# Antibody Fv variants against FKBP1A

The target was peptidyl-prolyl cis-trans isomerase FKBP1A.

Target sequence: MGVQVETITEGDGRTFPKKGQTVVVHYVGSLENGKKFDSSRDRNKPFKFIIGRCEVIRGWEEGVAQMSVGQRARLTCSPDFAYGATGHPGIIPPNATLTFDVELLRLE

Starting design: VH: QVQLVQSGAEVKKPGASVKVSCKAFGYDDPNSTIHWVRQAPGQGLEWVGWINPDSGDTNYAQKFQGRVTMTRDTSISTAYMELSRLRSDDTAVYYCARDHVLFLFKTIWGQGTMVTVSS VL: DIQMTQSPSSVSASVGDRVTIACRASESLNNDLNWYQQRPGKAPQLLIYATSYLKSGVPSRFSGSGSGTDFTLTINSLQPEDFATYYCQQYDKNSLTFGGGTKLEIK

A model of the two together, with the target as the first chain:
């Protein structure tokens, strides 16, 4: 249970996000059946969030914090680290395990 | 950033239908849930339903089942809510609101559309 | 569907007062309860999400708390701009439910 981080491409191994920093990523999010529900790559625009402020699901808060700049990883988030029993209406069903292909581009 | 602009006010007779539009301007994340919420004069907020503009999937509040249809046209970034068999207690301001799938507190509201149902 | 009951339906208070607004759900929630502020003639604005997290830019005088079926919104030092109606809101199996609202009037 929680978030599993599986490296696809290694990062620099030394530059990790700290609470309060802006994190810049590309991602592709998929449901358990493989259906893509969102992609910053399809929009050709990186996604930014401030880590440590609960702006995103817990799986991202904890999973991206384990990534170094340049790393690309698969994050597998159990429901309690994602959208739980509520889901996200119209997009994420209740009790969904989510998979994200995340690339940490830079910190700002 | 993203703004939601709704169609203008409507005056309808009982039994008619109304179709309200909600157009997104600016850079838009297409995988966001669009909610419709109404508010009768002097009353509270009442959820009507949602549409996923990417898939076209919908869910309507029980009160509106059979009278509401939500659609979208992704080519112009516009969502629609159509309410049929109007009655006087459907008089309300109808809001669209956009919920981002990843960014938990990035909810953007349209300005509202007044729909008046009177004989 | 989950029923959301807000109390009180209205309250009159003075600048500087502490105001507490209650929201009760008919079933236990997973702390995914939100609070909205709506000023007259304006669309609602998200104030607090996930029971207790303030949206960016919301003053620290606002706080949310609660669990299970009972949730509260507290304004610790009421300001003139806080004149508004407040709604609790939650998801119920892919649908939304709003409380009936609490109108806050400044004396």
């Amino acid at each position: 249970m929680g978030v599993q981080v599986e490296t696809i491409t290694e990062g620099d191994g030394r530059t990790f996000p700290k609470k309060g920093q802006t994190v810049v990523v590309h991602y592709v999010g998929s449901l358990e059946n493989g259906k893509k529900f969102d992609s910053s790559r399809d929009r050709n625009k990186p996604f930014k969030f401030i880590i440590g402020r609960c702006e995103v699901i817990r799986g991202w808060e904890e999973g991206v914090a384990q990534m170094s700049v340049g790393q690309r990883a698969r994050l597998t988030c159990s429901p309690d680290f994602a959208y739980g029993a509520t889901g996200h209406p119209g997009i994420i069903p209740p009790n969904a395990t989510l998979t994200f292909d995340v690339e940490l581009l830079r910190l700002e | 950033q993203v703004q939601l602009v709704q169609s203008g006010a409507e005056v309808k007779k009982p039994g008619a239908s109304v179709k309200v539009s909600c157009k997104a301007f600016g850079y838009d994340d297409p995988n966001s849930t669009i909610h419709w919420v109404r508010q009768a004069p002097g009353q509270g907020l009442e959820w009507v339903g949602w549409i996923n503009p990417d898939s076209g999937d919908t869910n309507y509040a029980q009160k509106f089942q059979g009278r509401v249809t939500m659609t979208r046209d992704t080519s112009i970034s516009t969502a629609y809510m159509e309410l049929s068999r109007l009655r006087s207690d459907d008089t309300a301001v109808y809001y669209c609101a956009r919920d981002h799938v990843l960014f938990l507190f990035k909810t953007i509201w349209g300005q509202g559309t007044m729909v008046t149902v009177s004989s | 569907d989950i029923q959301m009951t807000q109390s009180p339906s209205s309250v009159s208070a003075s600048v500087g007062d502490r105001v507490t607004i209650a929201c009760r759900a008919s079933e236990s929630l997973n702390n995914d309860l939100n609070w909205y502020q709506q000023r007259p003639g304006k669309a609602p604005q998200l104030l607090i999400y996930a029971t207790s997290y303030l949206k960016s830019g919301v003053p620290s005088r606002f706080s949310g708390s609660g669990s299970g079926t009972d949730f509260t919104l507290t304004i610790n030092s009421l300001q003139p701009e806080d004149f508004a109606t407040y709604y609790c809101q939650q998801y119920d199996k892919n649908s939304l439910t709003f409380g009936g609202g609490t109108k806050l009037e400044i004396k």

All structures and the effects of all changes were computed, not measured.

## The Pro89 loop and the aromatic pocket

The first mutant carried H:W50A in CDR-H2 (H: and L: mark the antibody's heavy and light chains, each numbered sequentially; target residues have no prefix). H:Trp50 lay against Pro89 and Gly90 in a target loop. The mutant was a poorer predicted binder than the starting design, which remained the current lead. Alanine made no stable contact with the target, suggesting that this loop needed the broad face of the indole ring to rest on.

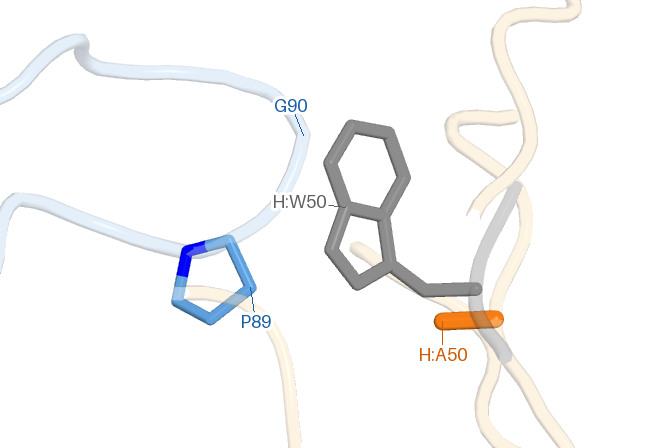
H:W50A beside Pro89 and Gly90, with the old side chain in gray, the new one in orange and target residues in blue. Here and below, any dashes link polar atoms that lie close in one sampled model; the text goes by what most predictions agree on, which may be fewer bonds.

H:L102F altered a CDR-H3 leucine that sat in a pocket formed by the target's Tyr27, Phe47, Trp60 and Phe100. Predicted binding was about the same, and leucine stayed. Phenylalanine touched the same aromatic residues, while neighbouring H:Val101 lost its packing against Phe37 and Asp38 and the light chain gained contacts with Arg53. The pocket seemed to accept the larger ring at some cost next door.

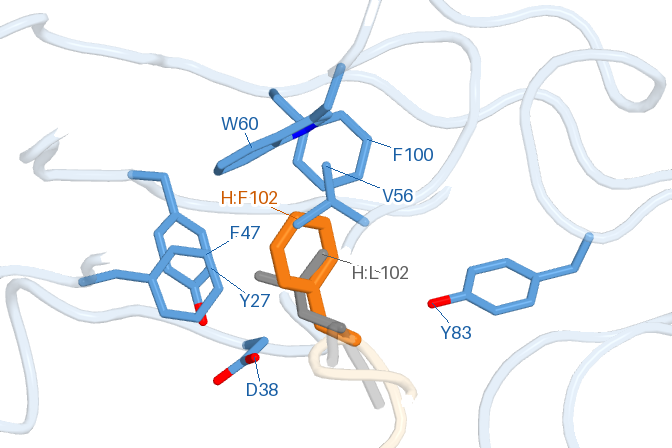
H:L102F among Tyr27, Phe47, Trp60 and Phe100.

In CDR-L3, L:Y91E replaced a tyrosine that rested on Thr86 and Pro89. The result was a comparable predicted binder and was not kept. Glutamate held on to Pro89 but not Thr86, so an aromatic ring did not appear essential here.

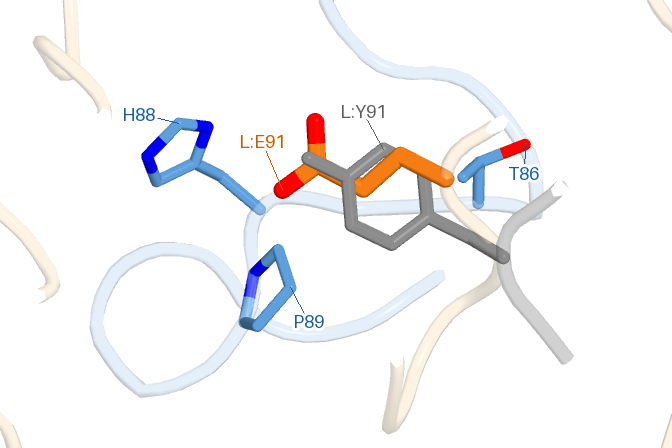
L:Y91E with Thr86, His88 and Pro89.

Further along that CDR, L:S95G removed a serine side chain that had no consistent contact with the target. This mutant was a better predicted binder and became the current lead. Glycine only grazed Pro89. Elsewhere, H:Leu104 gained packing against Cys54 and L:Tyr53 against Arg53, while L:Tyr91 lost Thr86. The contacts offered no clear explanation, although glycine's backbone freedom may have let the loop settle differently.

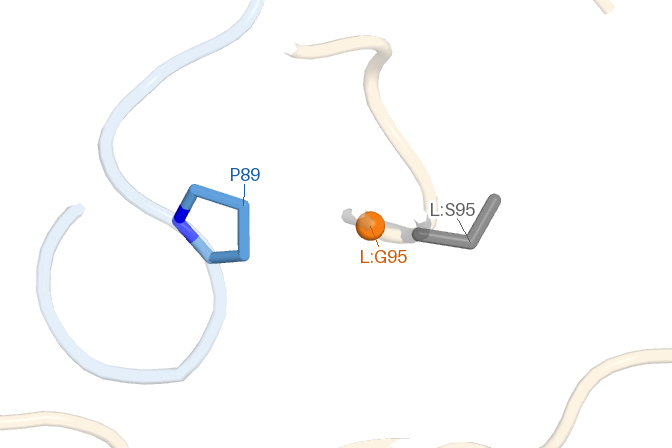
L:S95G near Pro89.

H:F105Y added a hydroxyl to a CDR-H3 ring that leaned on Glu55. It made neither a better nor a poorer predicted binder, and the current lead was retained. Tyrosine packed against Glu55 too, and its hydroxyl apparently found no useful partner.

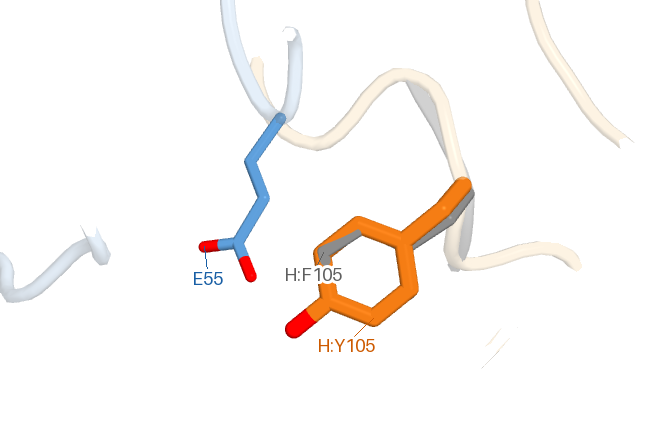
H:F105Y beside Glu55.

L:Y91R replaced L:Tyr91, which in the current lead packed only against Pro89. A better predicted binder resulted, and the change was carried forward with L:S95G. Arginine lay against both His88 and Pro89, though the backbone of H:His100 lost a hydrogen bond to His88. The long side chain probably helped by covering more of the loop. Charge alone was a less likely reason, since glutamate had been tolerated here in the starting design.

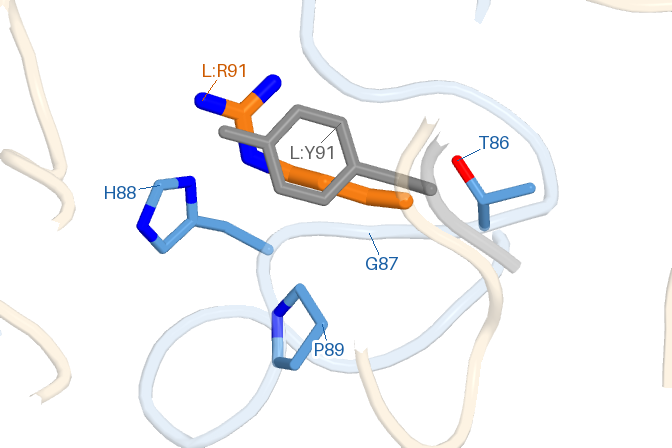
L:Y91R along Thr86, Gly87, His88 and Pro89.

In CDR-H1, H:P30T exchanged a proline that just brushed Arg43. The mutant was on a par with the current lead in predicted binding and was set aside. Threonine made only glancing contact with the target's Tyr27, Asp38 and Arg43. Its neighbours gained some packing, but the position itself seemed to contribute little.

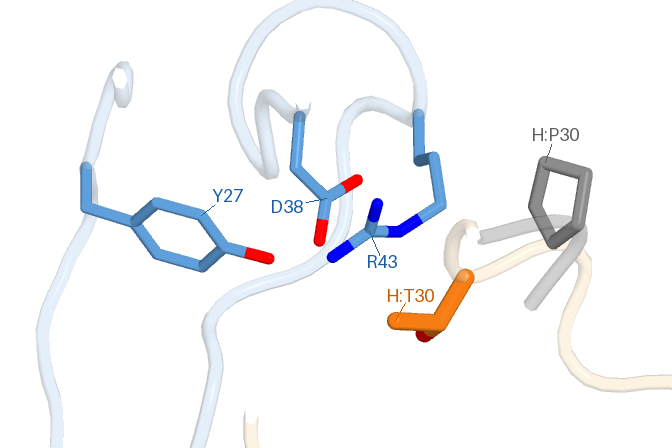
H:P30T near the target's Tyr27, Asp38 and Arg43.

H:L102M changed the pocket leucine, which at this stage touched the target's Tyr27, Phe47 and Trp60. The mutant took over as the current lead because it was a better predicted binder. Methionine kept those contacts and also reached Phe100, while H:Asn31 packed against Ile91 and H:His100 regained its backbone hydrogen bond to His88. Leucine and phenylalanine had both touched Phe100 in earlier designs, so that contact was probably not the whole explanation. A flexible, unbranched side chain may simply have fitted the aromatic walls more comfortably.

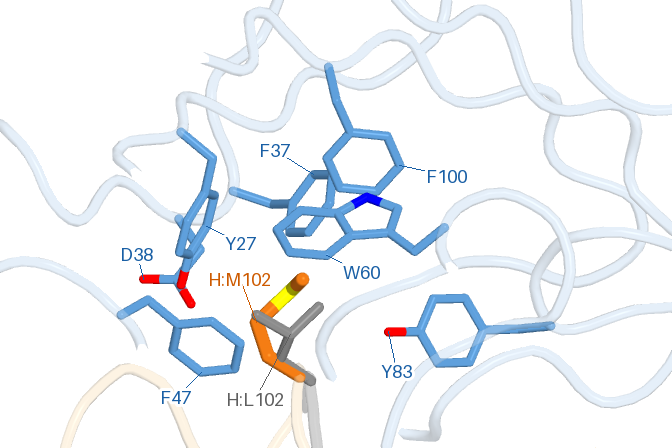
H:L102M among Tyr27, Phe47, Trp60, Tyr83 and Phe100.

## The light chain against the Cys54 and Pro89 loops

L:Y53H put a smaller ring in CDR-L2, where tyrosine lay across Arg53 and Cys54. Predicted binding hardly moved, so tyrosine was kept. Histidine touched Cys54 but not Arg53, which implied that packing against Arg53 was dispensable.

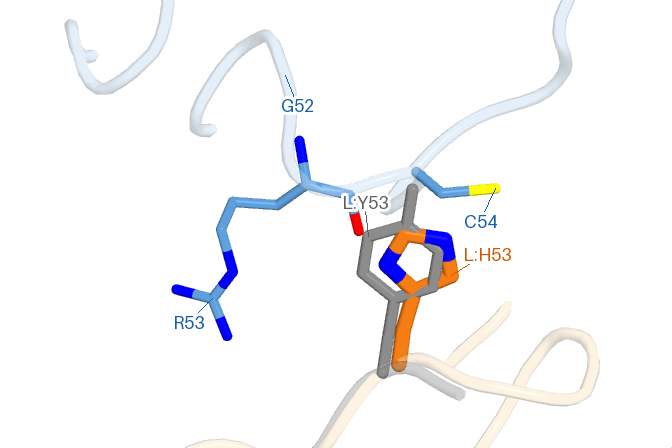
L:Y53H with Gly52, Arg53 and Cys54.

L:K93R swapped one basic residue for another in CDR-L3, where lysine skimmed Ala85, Thr86, Pro89 and Pro94. This gave an equivalent predicted binder and left the current lead in place. Arginine packed against Pro94, but the H:His100 hydrogen bond to His88 disappeared. The two effects may have cancelled, or both may have been minor.

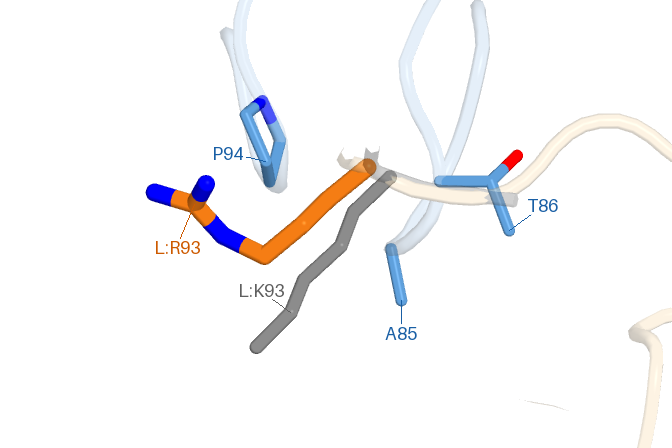
L:K93R near Ala85, Thr86 and Pro94.

L:R91T placed a short, branched side chain where arginine contacted His88 and Pro89. Compared with the current lead, it was a poorer predicted binder, and arginine stayed. Threonine touched Thr86 and Pro89, much as the original tyrosine had. Of the residues tried here, only arginine packed against His88, which supported the idea that its reach mattered.

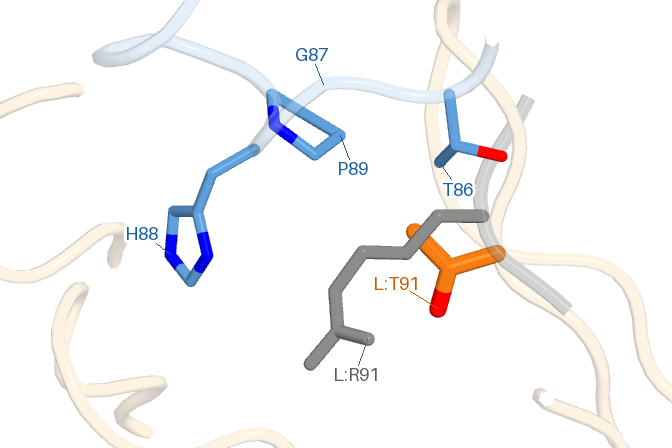
L:R91T along Thr86, Gly87, His88 and Pro89.

## CDR-H1 and the rim of the pocket

H:D28G removed a CDR-H1 aspartate that formed a salt bridge with Lys45. The mutant was a similar predicted binder and was not adopted. Glycine was left with only a faint contact to Lys45. The bridge apparently added little, as is common for charge pairs that compete with water.

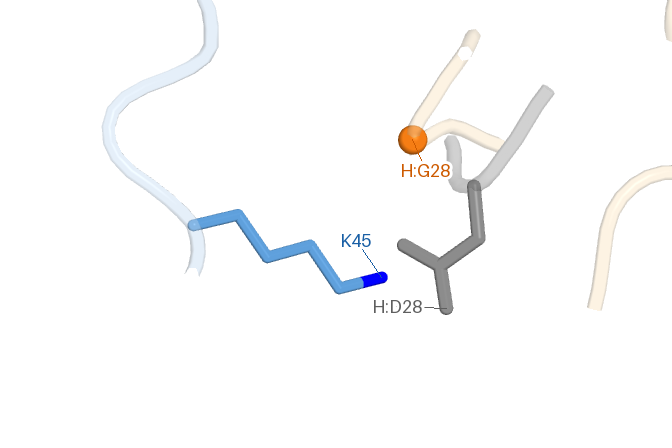
H:D28G beside Lys45.

H:T33V replaced a hydroxyl with a methyl group on a residue that packed against Pro89 and hydrogen-bonded to its backbone. There was no clear difference in predicted binding, and the current lead stood. Valine gave up those contacts and packed against Gly90 and Ile91 instead, so nonpolar contact may have made up for the missing hydrogen bond.

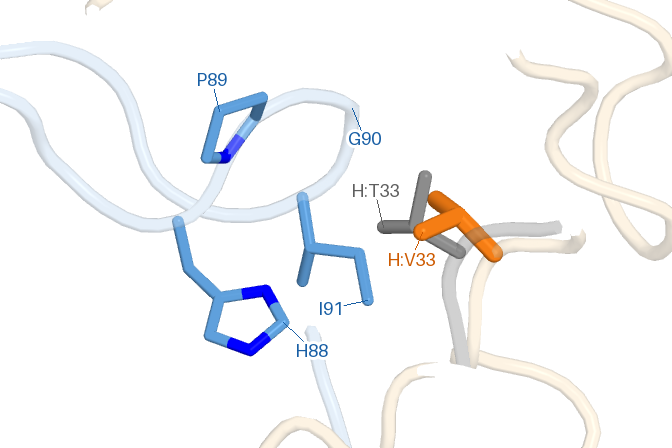
H:T33V with His88, Pro89, Gly90 and Ile91.

In CDR-L3, L:D92G took away an aspartate in marginal contact with Thr86 and Pro89. As a predicted binder, the mutant roughly matched the current lead, which was retained. Glycine was just as marginal, and a new hydrogen bond from the L:Arg91 backbone to Thr86 seemed to count for little.

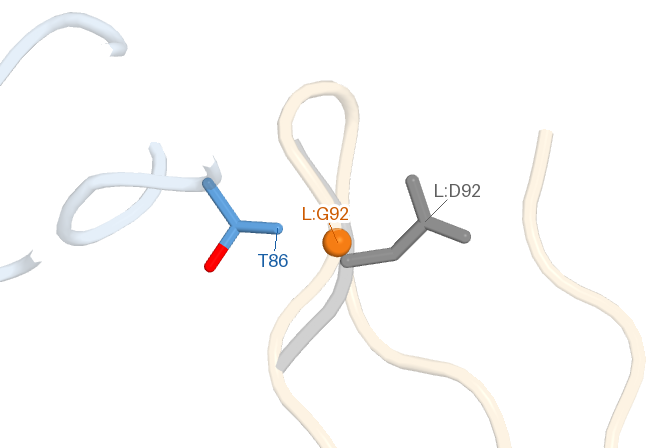
L:D92G near Thr86.

H:F103H introduced a more polar ring in CDR-H3, where phenylalanine sat against Phe47 and Phe49 on a target strand. Predicted binding stayed level, and the change was dropped. Histidine kept Phe47, lost Phe49 and formed a hydrogen bond to the Lys48 backbone. That bond may have offset the reduced packing and the contacts lost elsewhere with His88 and Cys54.

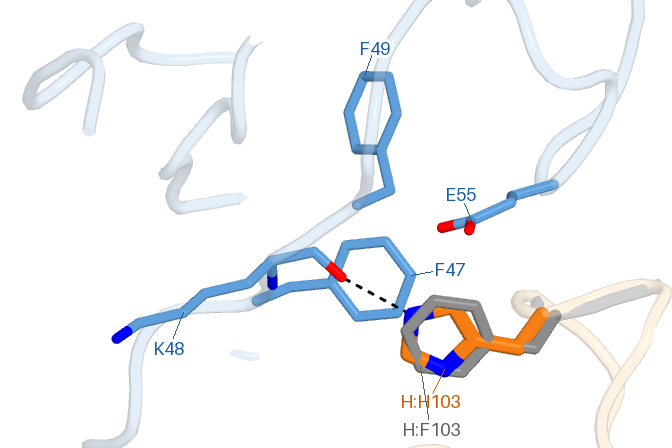
H:F103H with Phe47, Lys48, Phe49 and Glu55.

L:N31D added a negative charge at a CDR-L1 asparagine that had no lasting contact with the target. It yielded much the same predicted binder and was not carried forward. Aspartate did not engage the target either, which probably explained the lack of effect.

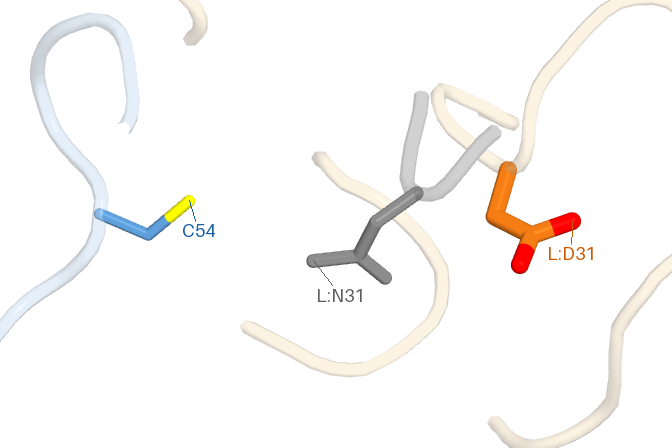
L:N31D shown with Cys54.

On the heavy chain, H:N31Y replaced an asparagine that hydrogen-bonded to the Phe37 backbone and packed against Ile91. The mutant was a poorer predicted binder, so asparagine remained. Tyrosine lost both interactions, instead packing against Phe37 and Asp38 and hydrogen-bonding to Asp42. Nearby, H:Asp29 gained a salt bridge with Arg43 but came close to the like-charged Asp38, and H:His100 lost its hydrogen bond to His88. The bulky ring probably shifted CDR-H1, with the new contacts failing to replace the fit of the small amide.

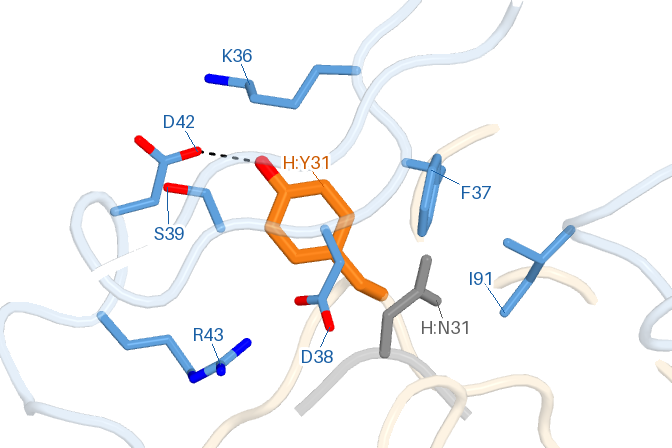
H:N31Y among Phe37, Asp38, Asp42, Arg43 and Ile91.

## The interface as a whole

The best design of the series carried L:S95G/L:Y91R/H:L102M. It was a far better predicted binder than the starting design, and its interface was modelled with confidence.

Final design: VH: QVQLVQSGAEVKKPGASVKVSCKAFGYDDPNSTIHWVRQAPGQGLEWVGWINPDSGDTNYAQKFQGRVTMTRDTSISTAYMELSRLRSDDTAVYYCARDHVMFLFKTIWGQGTMVTVSS VL: DIQMTQSPSSVSASVGDRVTIACRASESLNNDLNWYQQRPGKAPQLLIYATSYLKSGVPSRFSGSGSGTDFTLTINSLQPEDFATYYCQQRDKNGLTFGGGTKLEIK

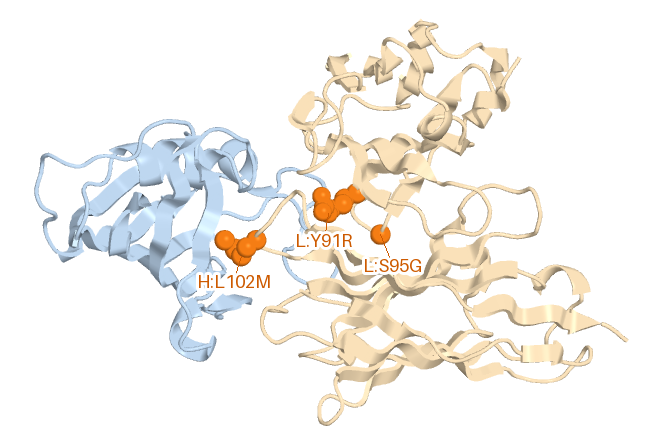
The final complex, with the target in pale blue, the binder in pale orange and the side chains that differ from the start as orange spheres.

The predictions favored a hydrophobic CDR-H3 in and around the aromatic pocket, with flexible H:Met102 at its centre. Beside it, H:Val101 packed against Phe37, Asp38, His88, Ile91 and Ile92, and H:Leu104 ran along Cys54 to Ile57. Both also made backbone hydrogen bonds, though neither was varied. H:Phe103 and H:Phe105 each tolerated a more polar ring.

At the Pro89 loop, the predictions favored the broad aromatic face of H:Trp50, the long side chain of L:Arg91 reaching His88, and the small, flexible L:Gly95 nearby. Against the Phe37 backbone, they preferred the compact hydrogen-bonding amide of H:Asn31. Changes at peripheral sites such as H:Asp28, L:Tyr53 and L:Lys93 left predicted binding about the same, even when they made or broke a contact. The changes the predictions argued against were stripping the ring from H:Trp50, shortening L:Arg91 to threonine and putting a bulky aromatic residue in place of H:Asn31.